The starting design was a nanobody modelled against a helix and adjoining loop of the small ribosomal subunit protein uS10 from Mycoplasmopsis pulmonis. All structures and binding effects described here were computed, and none was measured. Residues are numbered sequentially along each chain, not by an antibody scheme.

Target sequence: MKKEKLAMKFKSFDHKLVDDAVKKVLILASKEKIDYSGPIPLPTKREIFTILRSVHVNKKSREQFERRTYKRFIVFNNPGPKFVEILKRTEMPAGVEVEFKVK

Starting nanobody: QVQLVESGGGLVQAGGSLRLSCAASGSISSIYIMGWYRQAPGKERELVAAIFVDDGDTYYADSVKGRFTISRDNAKNTVYLQMNSLKPEDTAVYYCAARLRNRGDPYWGQGTQVTVSS

This is the structural model for those sequences.
Amino acid sequence: MKKEKLAMKFKSFDHKLVDDAVKKVLILASKEKIDYSGPIPLPTKREIFTILRSVHVNKKSREQFERRTYKRFIVFNNPGPKFVEILKRTEMPAGVEVEFKVK
Amino acid sequence: QVQLVESGGGLVQAGGSLRLSCAASGSISSIYIMGWYRQAPGKERELVAAIFVDDGDTYYADSVKGRFTISRDNAKNTVYLQMNSLKPEDTAVYYCAARLRNRGDPYWGQGTQVTVSS
Repeated sequence: MKKEKLAMKFKSFDHKLVDDAVKKVLILASKEKIDYSGPIPLPTKREIFTILRSVHVNKKSREQFERRTYKRFIVFNNPGPKFVEILKRTEMPAGVEVEFKVK
Repeated sequence: QVQLVESGGGLVQAGGSLRLSCAASGSISSIYIMGWYRQAPGKERELVAAIFVDDGDTYYADSVKGRFTISRDNAKNTVYLQMNSLKPEDTAVYYCAARLRNRGDPYWGQGTQVTVSS
């Protein structure tokens, strides 16, 4: 019988929110006795926004703003339909984006 | 490999207290979650309490909230479960578990019997 895996990605601009969401899901997996790998921190996406400010034609000043997107990755082994429903009904903190992939 | 050794189980009267200990050894640097499960006769093993190693956040099953406290001594890599106001329905084999950050299967201890008499 083929074993199914469900990948779950968490994204947020706030590392505390993403980690809290991960912990909530891990507790649910522990309660349902679902085997999983992770959480694995994926590379943080860094976006640098540069604003050019000029008081005079020959003068340039700039300010840089950085936005970081924190990402976490979990794979569930043979989660079953009950656990999938629990995950779908679970409310995530505002500001956390969650994505599922079947592997 | 991670080895988990439980201690502190025993027989206690209802209303009494016990403190379980779980010492972790081996390749323990990747441990992310430690916790306690219990299995009563004829029932499935259930999660009782868990503690996250990185910041100490805790979880408790509804049936034990306010009575049980999980804690961790990072220097000794030991997790404790303080069980107060024990009830006969708390009678079970208690298992320590540890999960590594990058591995899915928990490591289990051998279990320790807790028996609460009325």

Along the target's helix, the nanobody's Y32, I33, F52 and Y59 covered a stretch formed by K23, L26, I27 and K31, while its D54, D55 and D57 made salt bridges to K23. The target's loop met CDR3 at Y36 and the framework residues E44 and R45 at K33. Each mutant was compared with the parent sequence, meaning the best design up to that point.

The first swap, L100→G, removed a CDR3 side chain that only grazed the target's G38. Computed binding held steady, and the parent was kept. Glycine made the same faint contact, suggesting that the leucine contributed little.

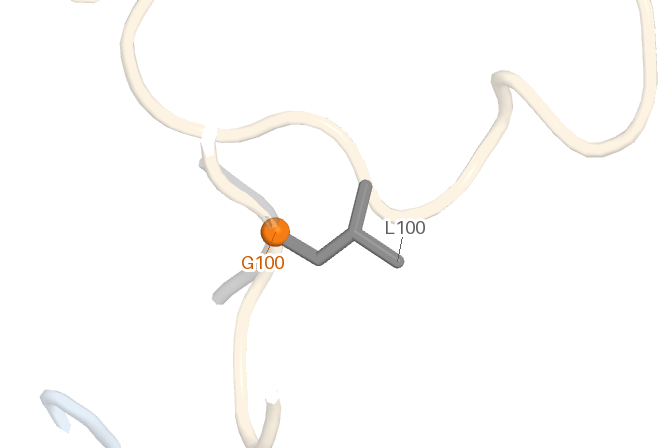
The L100→G site, with the old side chain gray and the new one orange; target residues, blue in these close-ups, are too distant to appear. These views use one predicted model apiece and draw its polar contacts as dashes; the description keeps to bonds found in a majority of the models.

F52→L replaced a CDR2 ring lying against the target's K23 and I27. Predicted binding fell sharply, and no reliable pose emerged. Leucine is also hydrophobic, but probably could not cover the helix as a broad, flat ring does.

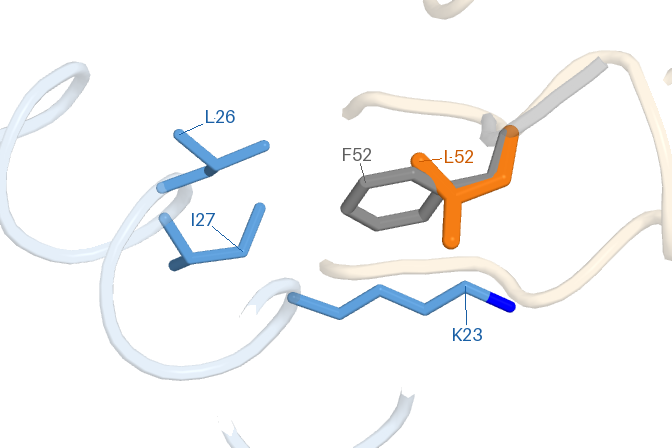
F52→L laid onto the parent's pose, beside target K23, L26 and I27.

D57→S changed a CDR2 aspartate that paired with the target's K23 but also lay near its D20. The modelled interface improved, and this mutant became the parent. Serine only brushed K23. With D54 and D55 available to that lysine, relieving repulsion from D20 was probably worth more than the lost salt bridge.

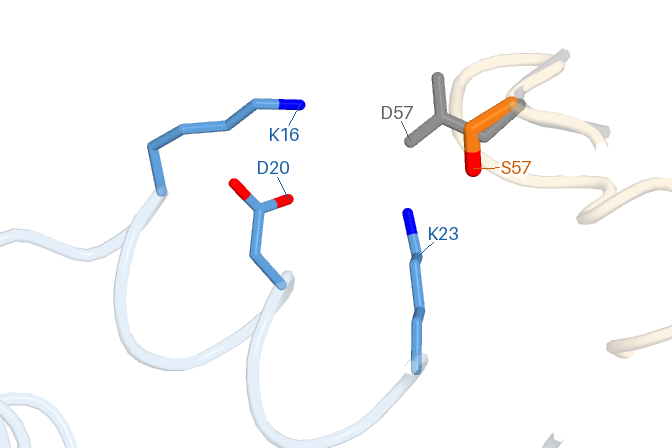
D57→S with target K16, D20 and K23.

In CDR3, D105→Q altered a residue that made a backbone hydrogen bond to the target's D35, with their negative charges close together. Computed binding went up, and the swap was carried forward. Glutamine kept the bond and rested against D35, apparently preserving a polar fit without the repulsion.

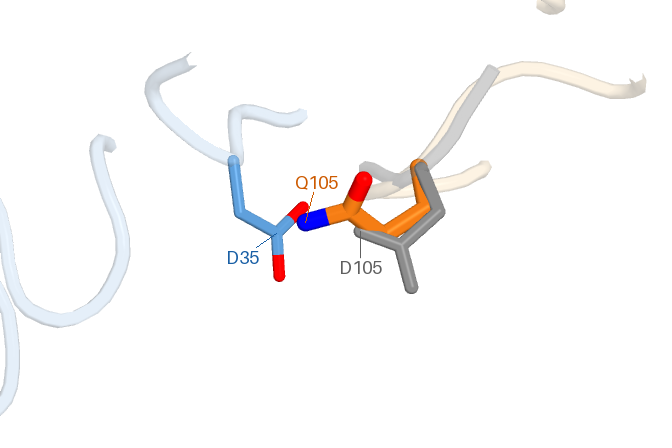
D105→Q beside target D35.

G104→A added a methyl group where the main chains of the nanobody and the target's Y36 were hydrogen-bonded. The prediction scarcely moved, so the parent stayed. Alanine retained the bond and touched the target's D35, to no evident benefit.

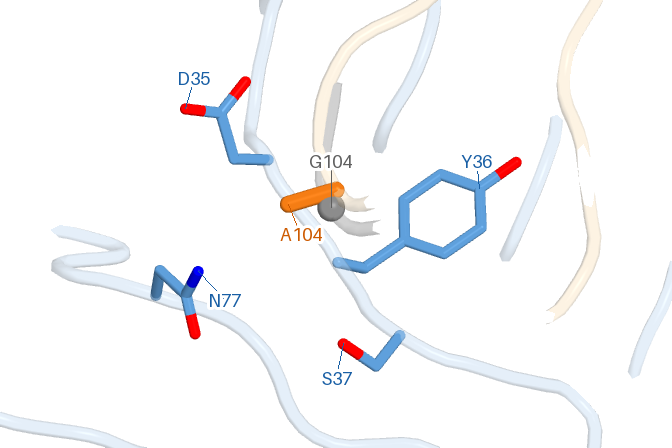
G104→A among target D35, Y36, S37 and N77.

F52→E put a carboxylate in place of the ring, which in this parent contacted the target's K23, L26 and I27. The mutant was expected to be a much weaker binder and had no dependable pose. Any attraction to K23 presumably could not repay placing a charge against nonpolar side chains.

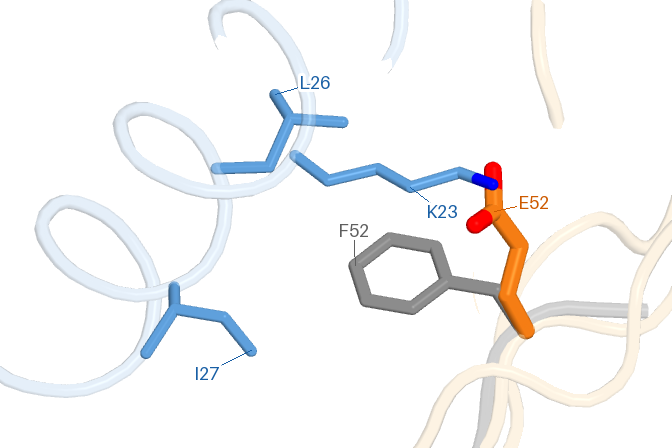
F52→E superimposed on the parent's pose, with target K23, L26 and I27.

F52→I offered the same three target residues a branched hydrocarbon. The modelled interface deteriorated badly, leaving the pose uncertain. As with leucine, hydrophobicity alone seemed insufficient.

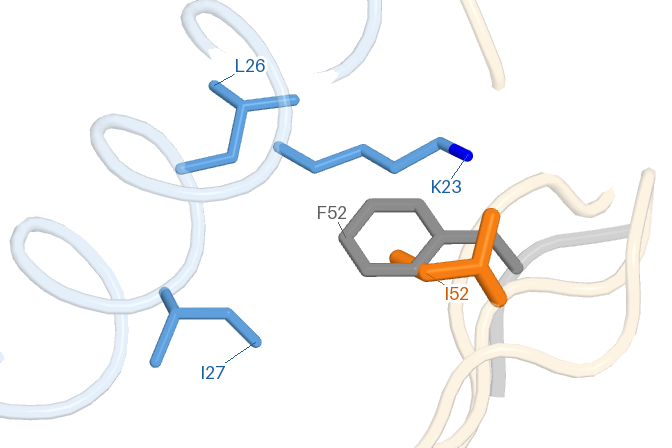
F52→I near target K23, L26 and I27.

The next mutant combined I33→L, at a CDR1 residue resting on the target's L26, with G104→A, at the main-chain link to its Y36. Computed binding rose, and both swaps entered the parent sequence. L33 lightly touched the target's S30 and Y36, A104 kept its bond, and the framework's L47 gained contact with the target's S30. Since G104→A alone had made little difference, I33→L probably mattered, by itself or with the alanine, perhaps by letting the nanobody settle differently.

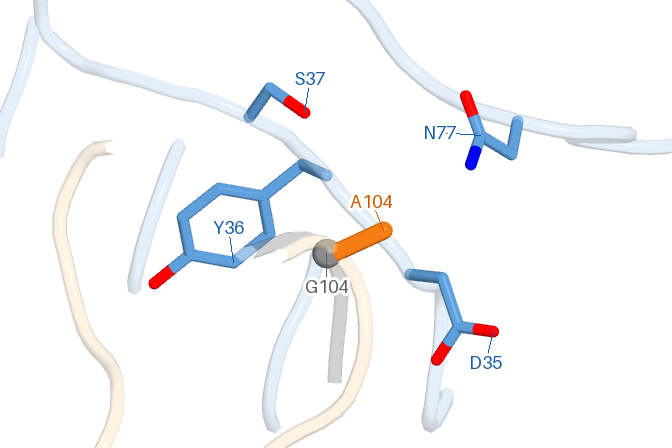
The G104→A swap of the double mutant, with target D35, Y36, S37 and N77.

Y59→T shortened a CDR2 side chain spanning the target's I27 and K31. Predicted binding went down. Threonine reached I27 but not K31, and L47 lost the target's S30, suggesting that the tyrosine helped seat this end of the helix.

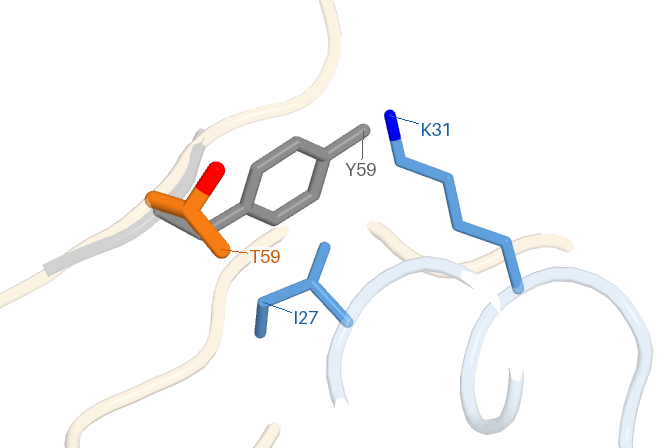
Y59→T with target I27 and K31.

L100→D brought a negative charge to the position that skimmed the target's G38. The modelled interface was neither better nor worse, and the swap was left out. Aspartate made no lasting target contact, consistent with a peripheral position.

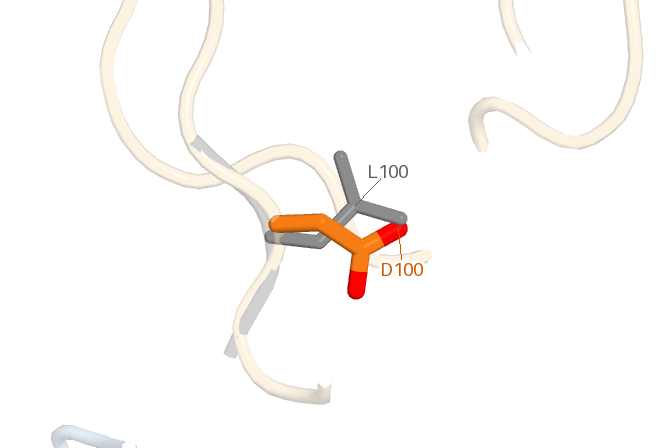
The L100→D site, with no target residue near enough to draw.

Y59→L exchanged the ring over the target's I27 and K31 for an aliphatic side chain. Computed binding dropped steeply, and no convincing pose was found. Like threonine, leucine may have lacked the tyrosine's reach and flat face, though the contacts do not explain why it fared worse.

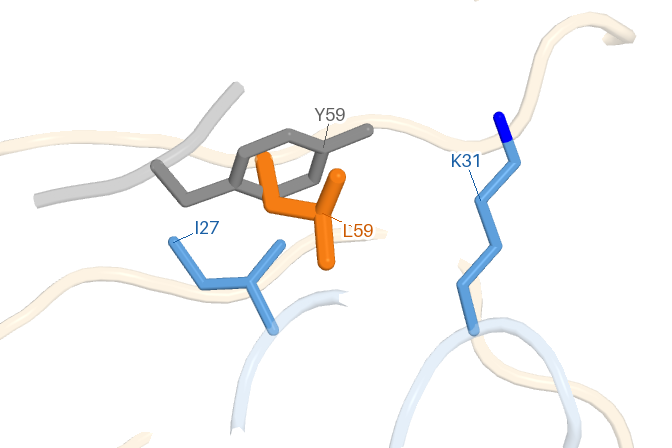
Y59→L beside target I27 and K31.

S30→G changed the nanobody's own S30, a CDR1 residue with no persistent target contact. Expected binding was about the same, and the parent was retained. Glycine also stayed clear of the target. The nearby Y32 gained packing against the target's Y36 and hydrogen bonds to Y36 and the G38 backbone, showing that extra contacts need not improve a prediction.

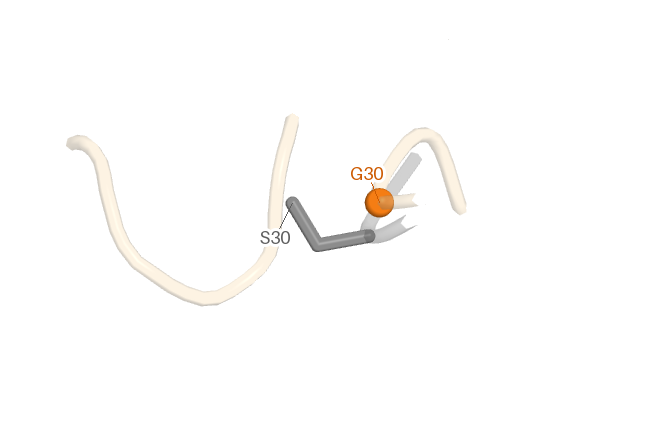
The nanobody's S30→G site, with no target residue in drawing range.

R99→W replaced a CDR3 arginine that lay against the target's Y36 and hydrogen-bonded to its S30 and the backbone of I34. The result was a far weaker predicted binder without a settled pose. A rigid indole probably could not reproduce the bonds of arginine's long, flexible side chain.

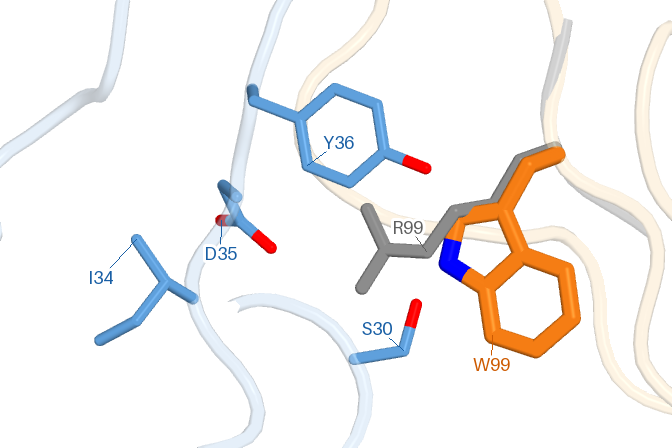
R99→W placed on the parent's pose, with target S30, I34, D35 and Y36.

Y59→H, over the target's I27 and K31, was paired with R101→E, at a CDR3 residue hydrogen-bonded to the backbone of the target's G38 and P39. The modelled interface deteriorated greatly. Histidine still contacted I27 and K31, but E101 lost the hydrogen bonds and merely grazed G38, while L47 parted from the target's S30. Neither swap was tested alone, so the loss cannot be assigned to either.

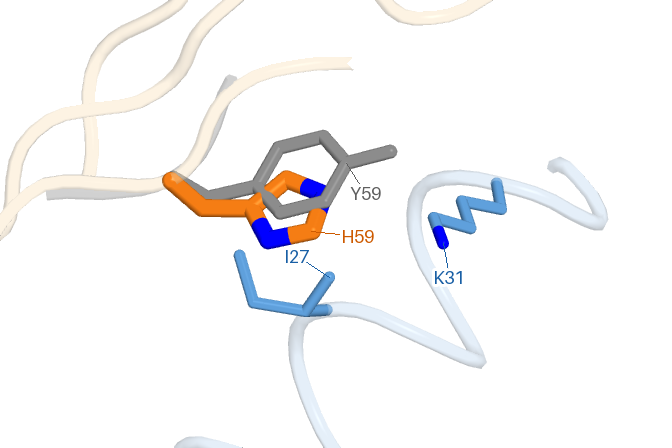
The Y59→H swap of the double mutant, with target I27 and K31.

R99→L put a nonpolar side chain at the arginine's junction with the target's S30, I34 and Y36. Computed binding plunged, and the pose could not be trusted. With both tryptophan and leucine faring so poorly, the site seemed to need arginine's polar tip as well as packing.

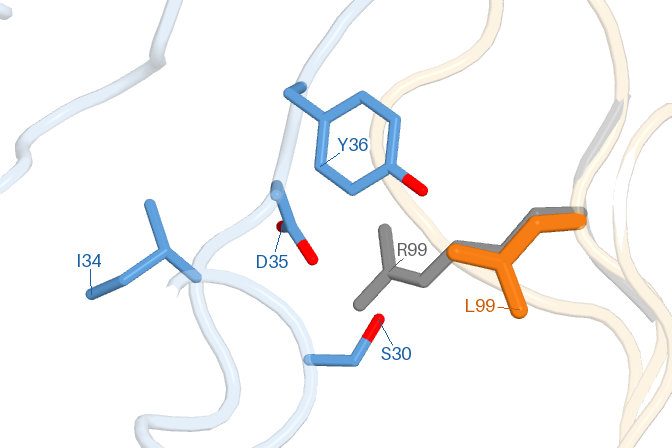
R99→L overlaid on the parent's pose, with target S30, I34, D35 and Y36.

Y32→D substituted a small acid for the CDR1 ring lying on the target's L26 and P39. This mutant was expected to bind much more weakly, and no credible pose was obtained. Aspartate likely removed nonpolar cover and set a charge where it was poorly accommodated.

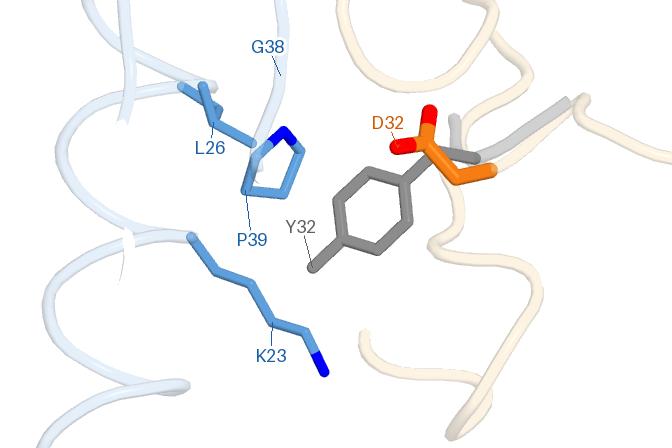
Y32→D mapped onto the parent's pose, with target K23, L26, G38 and P39.

F52→Y added a hydroxyl to the ring contacting the target's K23, L26 and I27. Predicted binding went down by a wide margin. Tyrosine hydrogen-bonded to the K23 backbone and still met K23 and I27, but lost L26, while Y32 gained contacts with the target's Y36 and G38. The hydroxyl may have displaced a closely fitted ring, although the contacts alone do not account for so large a loss.

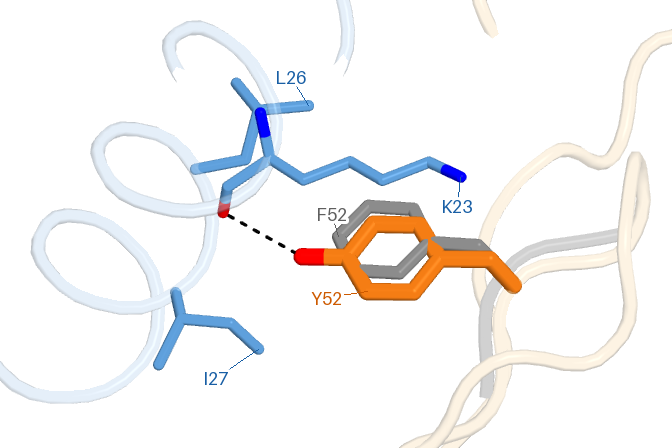
F52→Y with target K23, L26 and I27.

The best design overall carried I33→L, D57→S, G104→A and D105→Q. It was expected to be a much stronger binder than the start, with moderate confidence in its modelled interface.

Final nanobody: QVQLVESGGGLVQAGGSLRLSCAASGSISSIYLMGWYRQAPGKERELVAAIFVDDGSTYYADSVKGRFTISRDNAKNTVYLQMNSLKPEDTAVYYCAARLRNRAQPYWGQGTQVTVSS

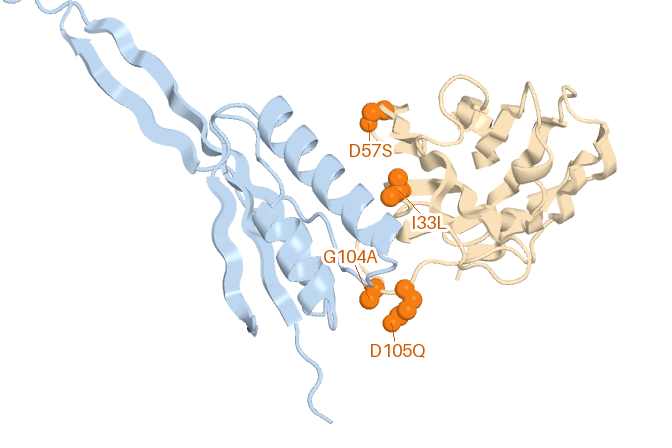
The final complex, with the target pale blue, the nanobody pale orange and side chains that differ from the start as orange spheres.

Against this target, the predictions favor aromatic cover for the helix: the nanobody's F52 on K23, L26 and I27, its Y59 on I27 and K31, and its Y32 between L26 and P39. Position 52 appeared especially exacting, with aliphatic, acidic and even tyrosine replacements all disfavored. They also favor arginine over nonpolar residues at binder position 99, where it bonds to the target's S30 and I34 and lies against Y36.

Acids at binder positions 44, 54 and 55 remained paired with the target's K33 and K23, and R101 with the loop backbone, though none was tested individually. The predictions argue against acids near the target's D20 and D35, preferring neutral polar side chains at binder positions 57 and 105. They favor L33 together with A104, and were indifferent to the swaps tried at binder positions 30 and 100.